# Minibinder design against a Catenulispora DUF1876 protein

The target was a DUF1876 domain-containing protein from Catenulispora, or possibly one domain of it.

Target sequence: MQHVREWPIRLYFFEEDGQTQARVWLKPGATALEAVGEALCEPTDFDVPEIGDEVAAGRALVALGTKLLRSGEADVADLRGAPVHIDP

Starting minibinder: SEIRRLRRRLRSGFLESLQSIMRDGGDSMSDEEWDEAFDRAREEFREEERAIDALEERERERERQ

A model of the two together, with the target as the first chain:
Amino acid sequence: MQHVREWPIRLYFFEEDGQTQARVWLKPGATALEAVGEALCEPTDFDVPEIGDEVAAGRALVALGTKLLRSGEADVADLRGAPVHIDP
Amino acid sequence: SEIRRLRRRLRSGFLESLQSIMRDGGDSMSDEEWDEAFDRAREEFREEERAIDALEERERERERQ
């Protein structure tokens, strides 16, 4: 009996006051995680809003990855009874 | 303008709906229930967005007359 593990994830972009905010929600089990990344929309420099989206999303995903590693560290530390650090 | 205010309120309400799924669903939601809740929130947002679009179009026609 073999199965593939799957985690649902949603990424949405919110723009306000010249700033693009990417928010990501990930459900790796019973408890979901949220992370946020932001990028400034330069009103005078570019008419390429996709760059702001890419930067904001990248920052959100990095923040999410960090939260996952910190969660893994806490879980391992609980099992071992001692602190541990997990590098990306 | 009034349309811009309505759109801003809609976006804020959408964000609040998504955050509520995380807060109120908590640790008891299955993956499927979680996905369905997000899909429902997105569908509701799109329906309200279309209503604002229609209101904006009617306002533009009235101004031309």

All structures and outcomes here were predicted by computation and judged at the interface, not measured.

## Candidate 1: F38M, D39E

Both substitutions fell in the binder's second helix, where Phe38 lay against target Arg10, Tyr12 and Trp25, and Asp39 formed a salt bridge with that arginine.

The candidate was a far poorer predicted binder than the start, which remained the working design. It could not be placed reliably on the target. Losing a flat aromatic ring may have loosened the packing, though the longer acid could also have contributed.

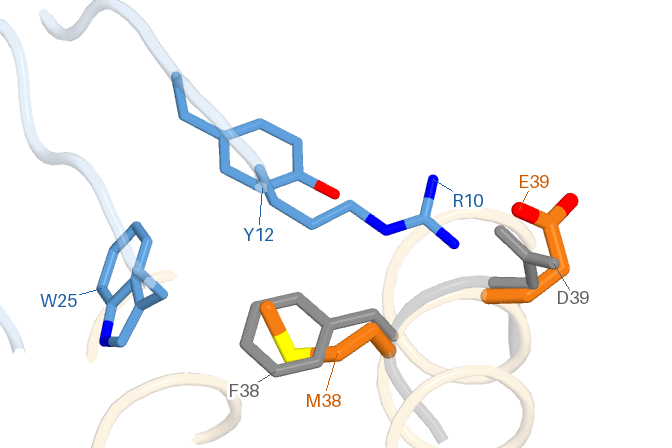
F38M and D39E, with old side chains in gray, new ones in orange, and target Arg10, Tyr12 and Trp25 in blue. Dashes in these pictures mark polar contacts in a single prediction; only those that persist from model to model count as bonds in the text.

## Candidate 2: R11Y, G26W, D27W

Arg11, in the binder's first helix, grazed target Phe14 and Glu15. In the binder's loop, Gly26 brushed target Ala30 and Asp27 hydrogen-bonded to target Thr31.

These substitutions made a much poorer predicted binder, with no dependable binding mode. Two adjacent tryptophans may have been too bulky for the loop.

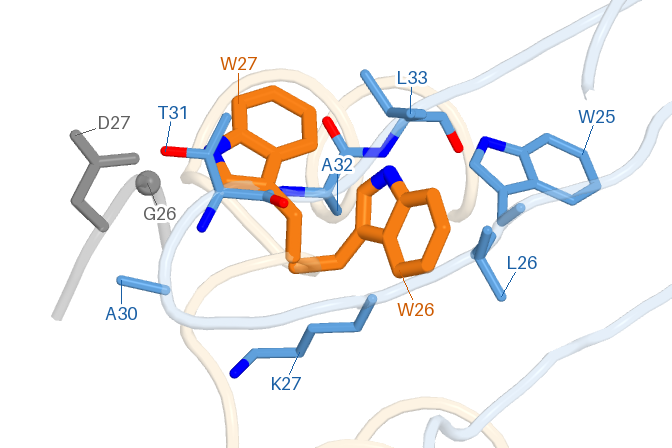
G26W and D27W, overlaid on the earlier pose, near target Lys27, Ala30 and Thr31.

## Candidate 3: R11K, L15T, M29H

Binder Arg11 made only glancing contact, but Leu15, one turn along, rested on target Phe14, Arg23 and Trp25. The binder's loop residue Met29 shared a backbone hydrogen bond with target Lys27.

A far poorer predicted binder resulted, and its placement was uncertain. Small, polar threonine may have suited the aromatic patch badly, but its effect was not isolated.

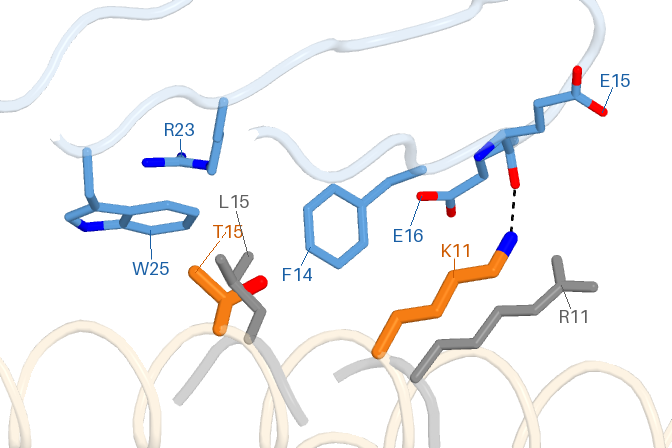
L15T and R11K beside target Phe14, Glu15, Arg23 and Trp25.

## Candidate 4: R11Q, D35Q

Binder Arg11 skimmed target Phe14 and Glu15. On the binder's second helix, Asp35 held target Arg10 through a salt bridge and a backbone hydrogen bond.

This was a better predicted binder and became the working design. Binder Gln11 settled against target Phe14 and hydrogen-bonded to the backbone of target Glu15, while binder Gln35 leaned on target Pro8. The closer fit at position 11 may have outweighed the lost salt bridge, although either substitution could have supplied the gain.

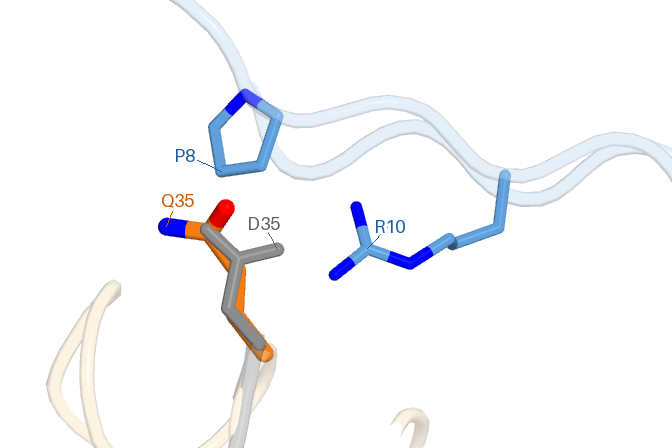
D35Q with target Pro8 and Arg10.

## Candidate 5: R8E, D39R

Two binder charges were reversed. Arg8, in the first helix, had no consistent partner, whereas Asp39 paired with target Arg10.

Compared with the working design, it was a much poorer predicted binder. Neither new residue kept hold of the target, although binder Met22 gained contact with target Glu34, and binder Phe38 with target Tyr12. Replacing a salt bridge with two facing positive charges was a plausible cause.

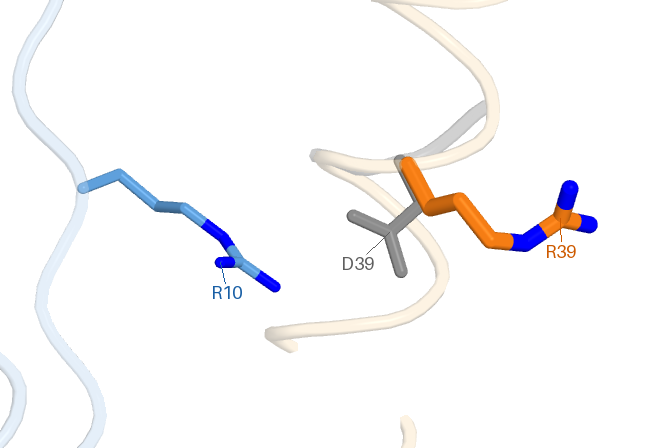
D39R with target Arg10.

## Candidate 6: M22L

Met22, late in the binder's first helix, lay across target Trp25 and Ala32.

Leucine gave a comparable predicted binder and was not kept. It touched target Ala32 but no longer Trp25, and binder Gln19 gained a hydrogen bond to target Glu34. The methionine's contact with the tryptophan seemed dispensable or readily offset.

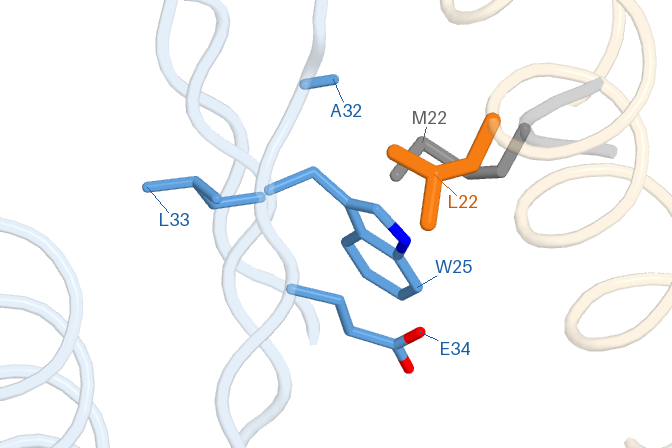
M22L near target Trp25, Ala32 and Glu34.

## Candidate 7: L15E, M22V, R42F

Binder Leu15 covered target Phe14, Arg23 and Trp25, and binder Met22 met target Trp25 and Ala32. Arg42, in the binder's second helix, lay against target Tyr12.

The combination was a far poorer predicted binder, for which no trustworthy complex emerged. Burying glutamate's charge against aromatic rings was a likely penalty, though the other substitutions could have added to it.

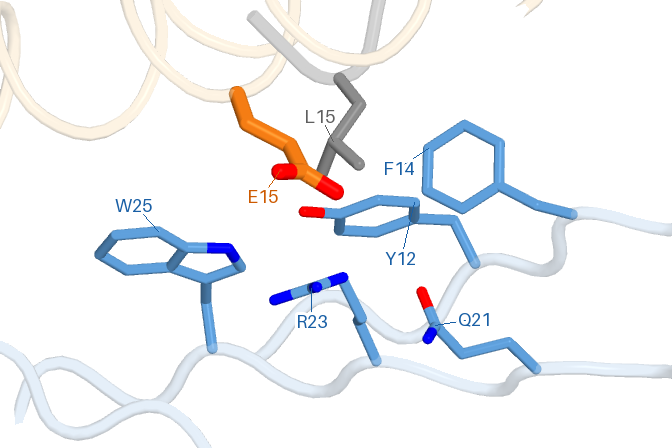
L15E among target Phe14, Arg23 and Trp25.

## Candidate 8: Q11M, M22Q, W34F

Binder Gln11 touched target Phe14 and the Glu15 backbone, and binder Met22 touched target Trp25 and Ala32. Trp34, in the binder's second helix, spanned target Pro8, Arg10, Trp25, Lys27 and Ala32.

The result was a poorer predicted binder. Binder Met11 contacted target Phe14 and Glu16, and binder Gln22 hydrogen-bonded to target Trp25. Binder Phe34, however, reached only target Lys27 and Ala32. The smaller ring may have cost more than was recovered elsewhere, including a salt bridge from binder Arg8 to target Glu16.

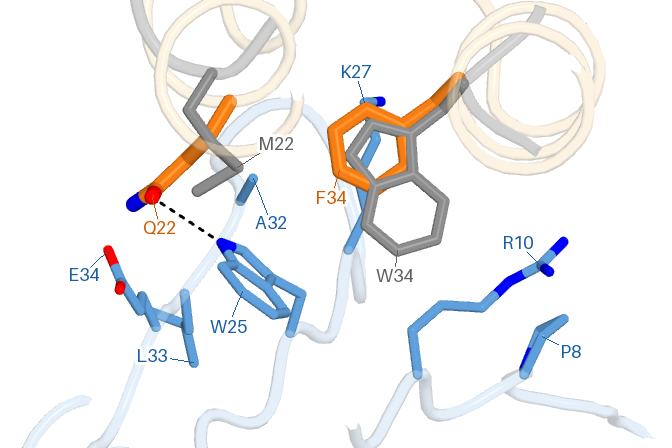
W34F and M22Q with target Pro8, Arg10, Trp25, Lys27 and Ala32.

## Candidate 9: M22N

Binder Met22, resting on target Trp25 and Ala32, was exchanged for the shorter, polar asparagine.

This single substitution yielded a better predicted binder and joined the working design. Asn22 only skimmed the same two target residues, while binder Arg8 gained a salt bridge to target Asp17. The local contacts did not explain the improvement; the helix may have settled differently.

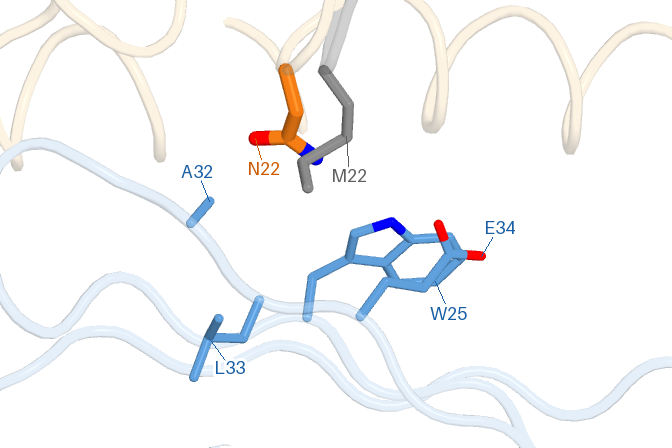
M22N beside target Trp25 and Ala32.

## Candidate 10: L18G, G26I

Leu18, in the binder's first helix, sat against target Tyr12 and Trp25. Binder Gly26 scarcely reached target Lys27 and Ala30.

Together the changes produced a much poorer predicted binder that lacked a reliable pose. Glycine removes a hydrophobic side chain and tends to destabilize helices, which made L18G a reasonable suspect.

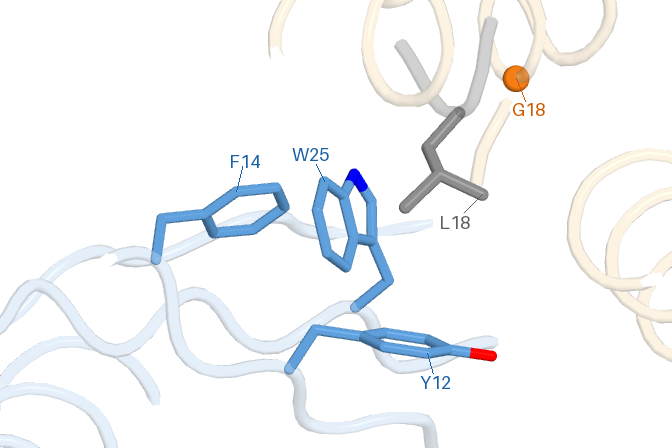
L18G, overlaid on the earlier pose, with target Tyr12, Phe14 and Trp25.

## Candidate 11: L15V, G26I, R42E

Binder Leu15 contacted target Phe14, Arg23 and Trp25, binder Gly26 brushed target Lys27 and Ala30, and binder Arg42 rested on target Tyr12.

A better predicted binder emerged, and all three substitutions entered the working design. Val15 retained target Phe14 and Arg23, and Ile26 nestled against target Lys27, Thr31 and Ala32. Glu42 stayed against target Tyr12, adding a hydrogen bond to it and a salt bridge to target Arg10. Among other shifts, binder Gln35 gained hydrogen bonds to that arginine, while binder Gln11 lost its bond to the target backbone. Fuller loop packing and complementary charge may both have helped.

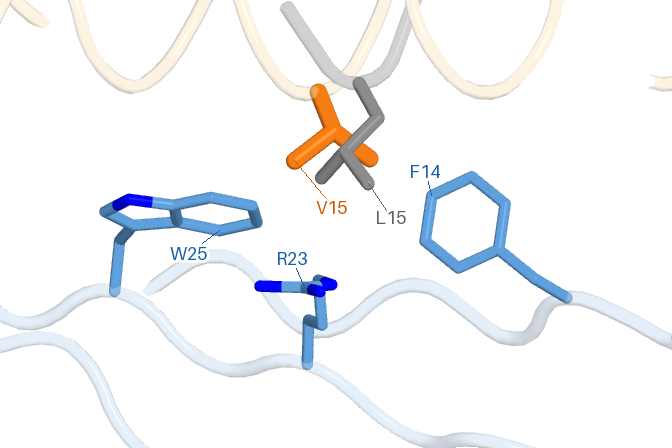
L15V with target Phe14, Arg23 and Trp25.

## Candidate 12: S1N, L18G, E47A

The binder's N-terminal Ser1 and second-helix Glu47 had no lasting target contacts. Its Leu18 bridged target Tyr12 and Trp25.

This candidate was a far poorer predicted binder and could not be positioned with confidence. Suspicion fell on L18G, the only substitution at the interface.

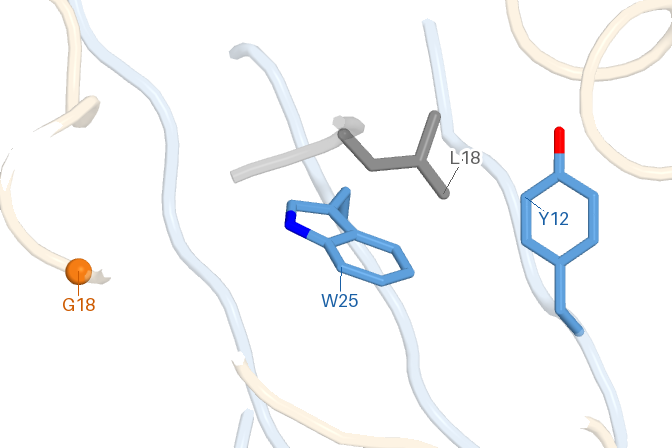
L18G, superimposed on the earlier pose, beside target Tyr12 and Trp25.

## Candidate 13: Q11E, D27N, E42K

Binder Gln11 lay on target Phe14, binder Asp27 grazed target Ala30, and binder Glu42 engaged target Arg10 and Tyr12.

The substitutions left a much poorer predicted binder. Glu11 still met target Phe14, but Asn27 had no stable partner and Lys42 hardly reached target Tyr12. Binder Ile26 lost target Ala32, and binder Gln35 lost a hydrogen bond to target Arg10. Reversing the charge beside that arginine probably contributed.

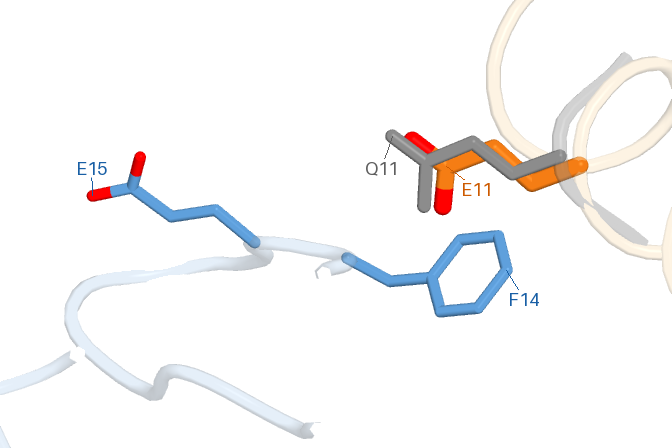
Q11E with target Phe14 and Glu15.

## Candidate 14: F14I, S30D

The binder's own Phe14, in its first helix, pressed against target Tyr12 and Phe14. Its loop residue Ser30 lightly touched target Lys27.

The pair gave a poorer predicted binder. Ile14 kept only target Phe14, and Asp30 remained at the fringe of target Lys27. Binder Trp34 regained target Ala32, while binder Gln35 lost a hydrogen bond to target Arg10. Isoleucine was perhaps too short to cover both rings.

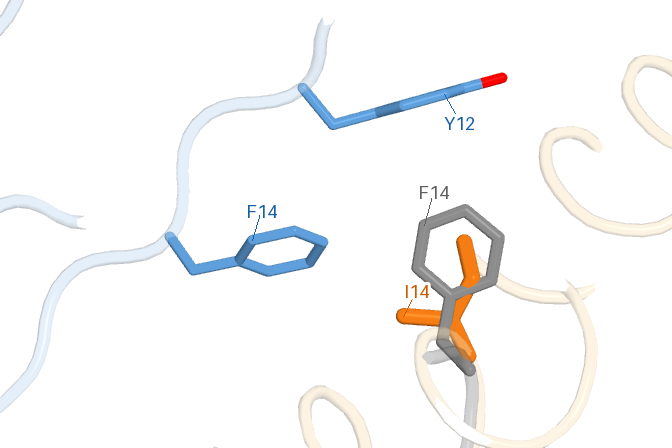
F14I against target Tyr12 and Phe14.

## Candidate 15: L18G, Q19D, E36R

Binder Leu18 touched target Tyr12 and Trp25, and its neighbor Gln19 lay against target Glu34 and hydrogen-bonded to it. Glu36, in the binder's second helix, had no regular target partner.

Here the outcome was a far poorer predicted binder with no credible placement. Losing the leucine was again a likely cause, and Asp19 may also have repelled target Glu34.

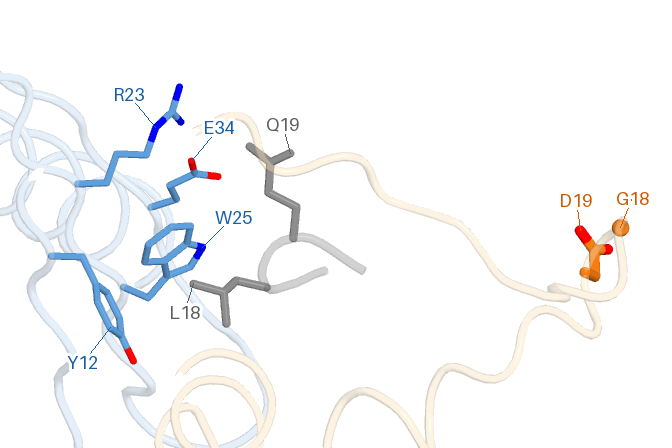
Q19D and L18G, overlaid on the earlier pose, with target Tyr12, Arg23, Trp25 and Glu34.

## Candidate 16: L18G, E56D

Binder Leu18 sat on target Tyr12 and Trp25, whereas Glu56, far along the binder's second helix, made no persistent target contact.

It proved a much poorer predicted binder, and no dependable complex was modelled. Since E56D was conservative and outside the interface, the missing leucine was the likelier explanation.

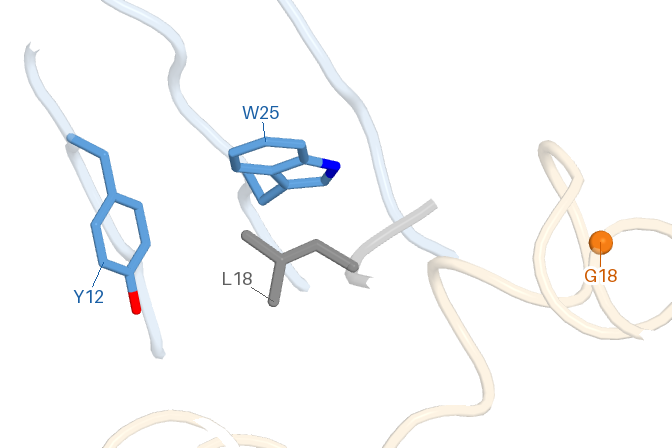
L18G, laid onto the earlier pose, facing target Tyr12 and Trp25.

## Candidate 17: E56D

Binder Glu56, which had no stable target partner, was shortened to aspartate on its own.

The candidate was a roughly equivalent predicted binder, so the working design stood. Asp56 also stayed clear of the target, and binder Gln35 lost a hydrogen bond to target Arg10. This neutral result pointed to L18G as the source of the drop in candidate 16.

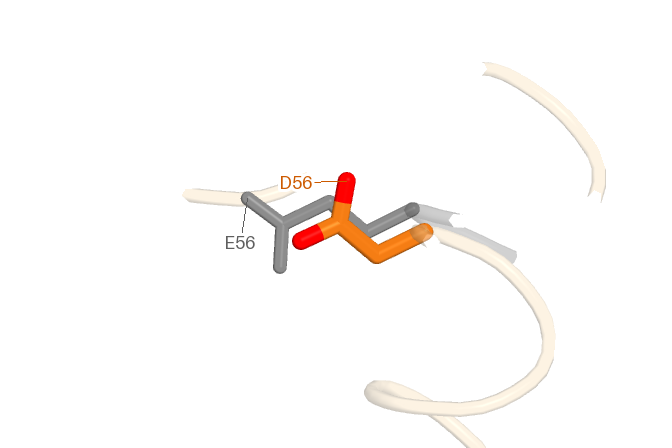
E56D, with no target residue near enough to be drawn.

## The final design

Candidate 11 was the best overall, carrying R11Q, L15V, M22N, G26I, D35Q and R42E. It was a far better predicted binder than the start, with a confidently modelled interface.

Final sequence: SEIRRLRRRLQSGFVESLQSINRDGIDSMSDEEWQEAFDRAEEEFREEERAIDALEERERERERQ

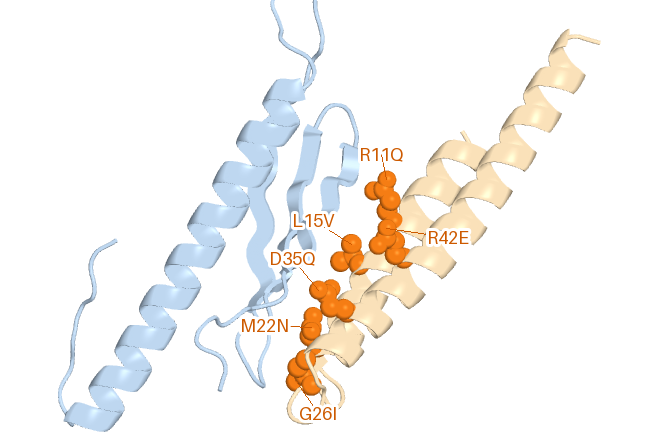
The final complex, with the target in pale blue, the binder in pale orange and side chains that differ from the start as orange spheres.

## What the target wants from a binder

The predictions favored hydrophobic cover for the target's strand residues Tyr12, Phe14 and Trp25, supplied by binder Leu18 and aromatic rings at binder positions 14, 34 and 38. The evidence was clearest for Leu18, since the rings were only replaced alongside other substitutions.

Around target Arg10, the favored binder residues were Asp39, Glu42 and a hydrogen-bonding Gln35. At binder position 22, asparagine was preferred to methionine, whereas leucine offered no gain. Binder Gln11, nonpolar Val15 and the loop's Ile26 also featured, though each arrived in combination.

The predictions argued most firmly against glycine at binder position 18. With less certainty, they disfavored positive charge at binder positions 39 and 42, polar or charged residues at 15, paired tryptophans at 26 and 27, and smaller side chains in place of the interface aromatics.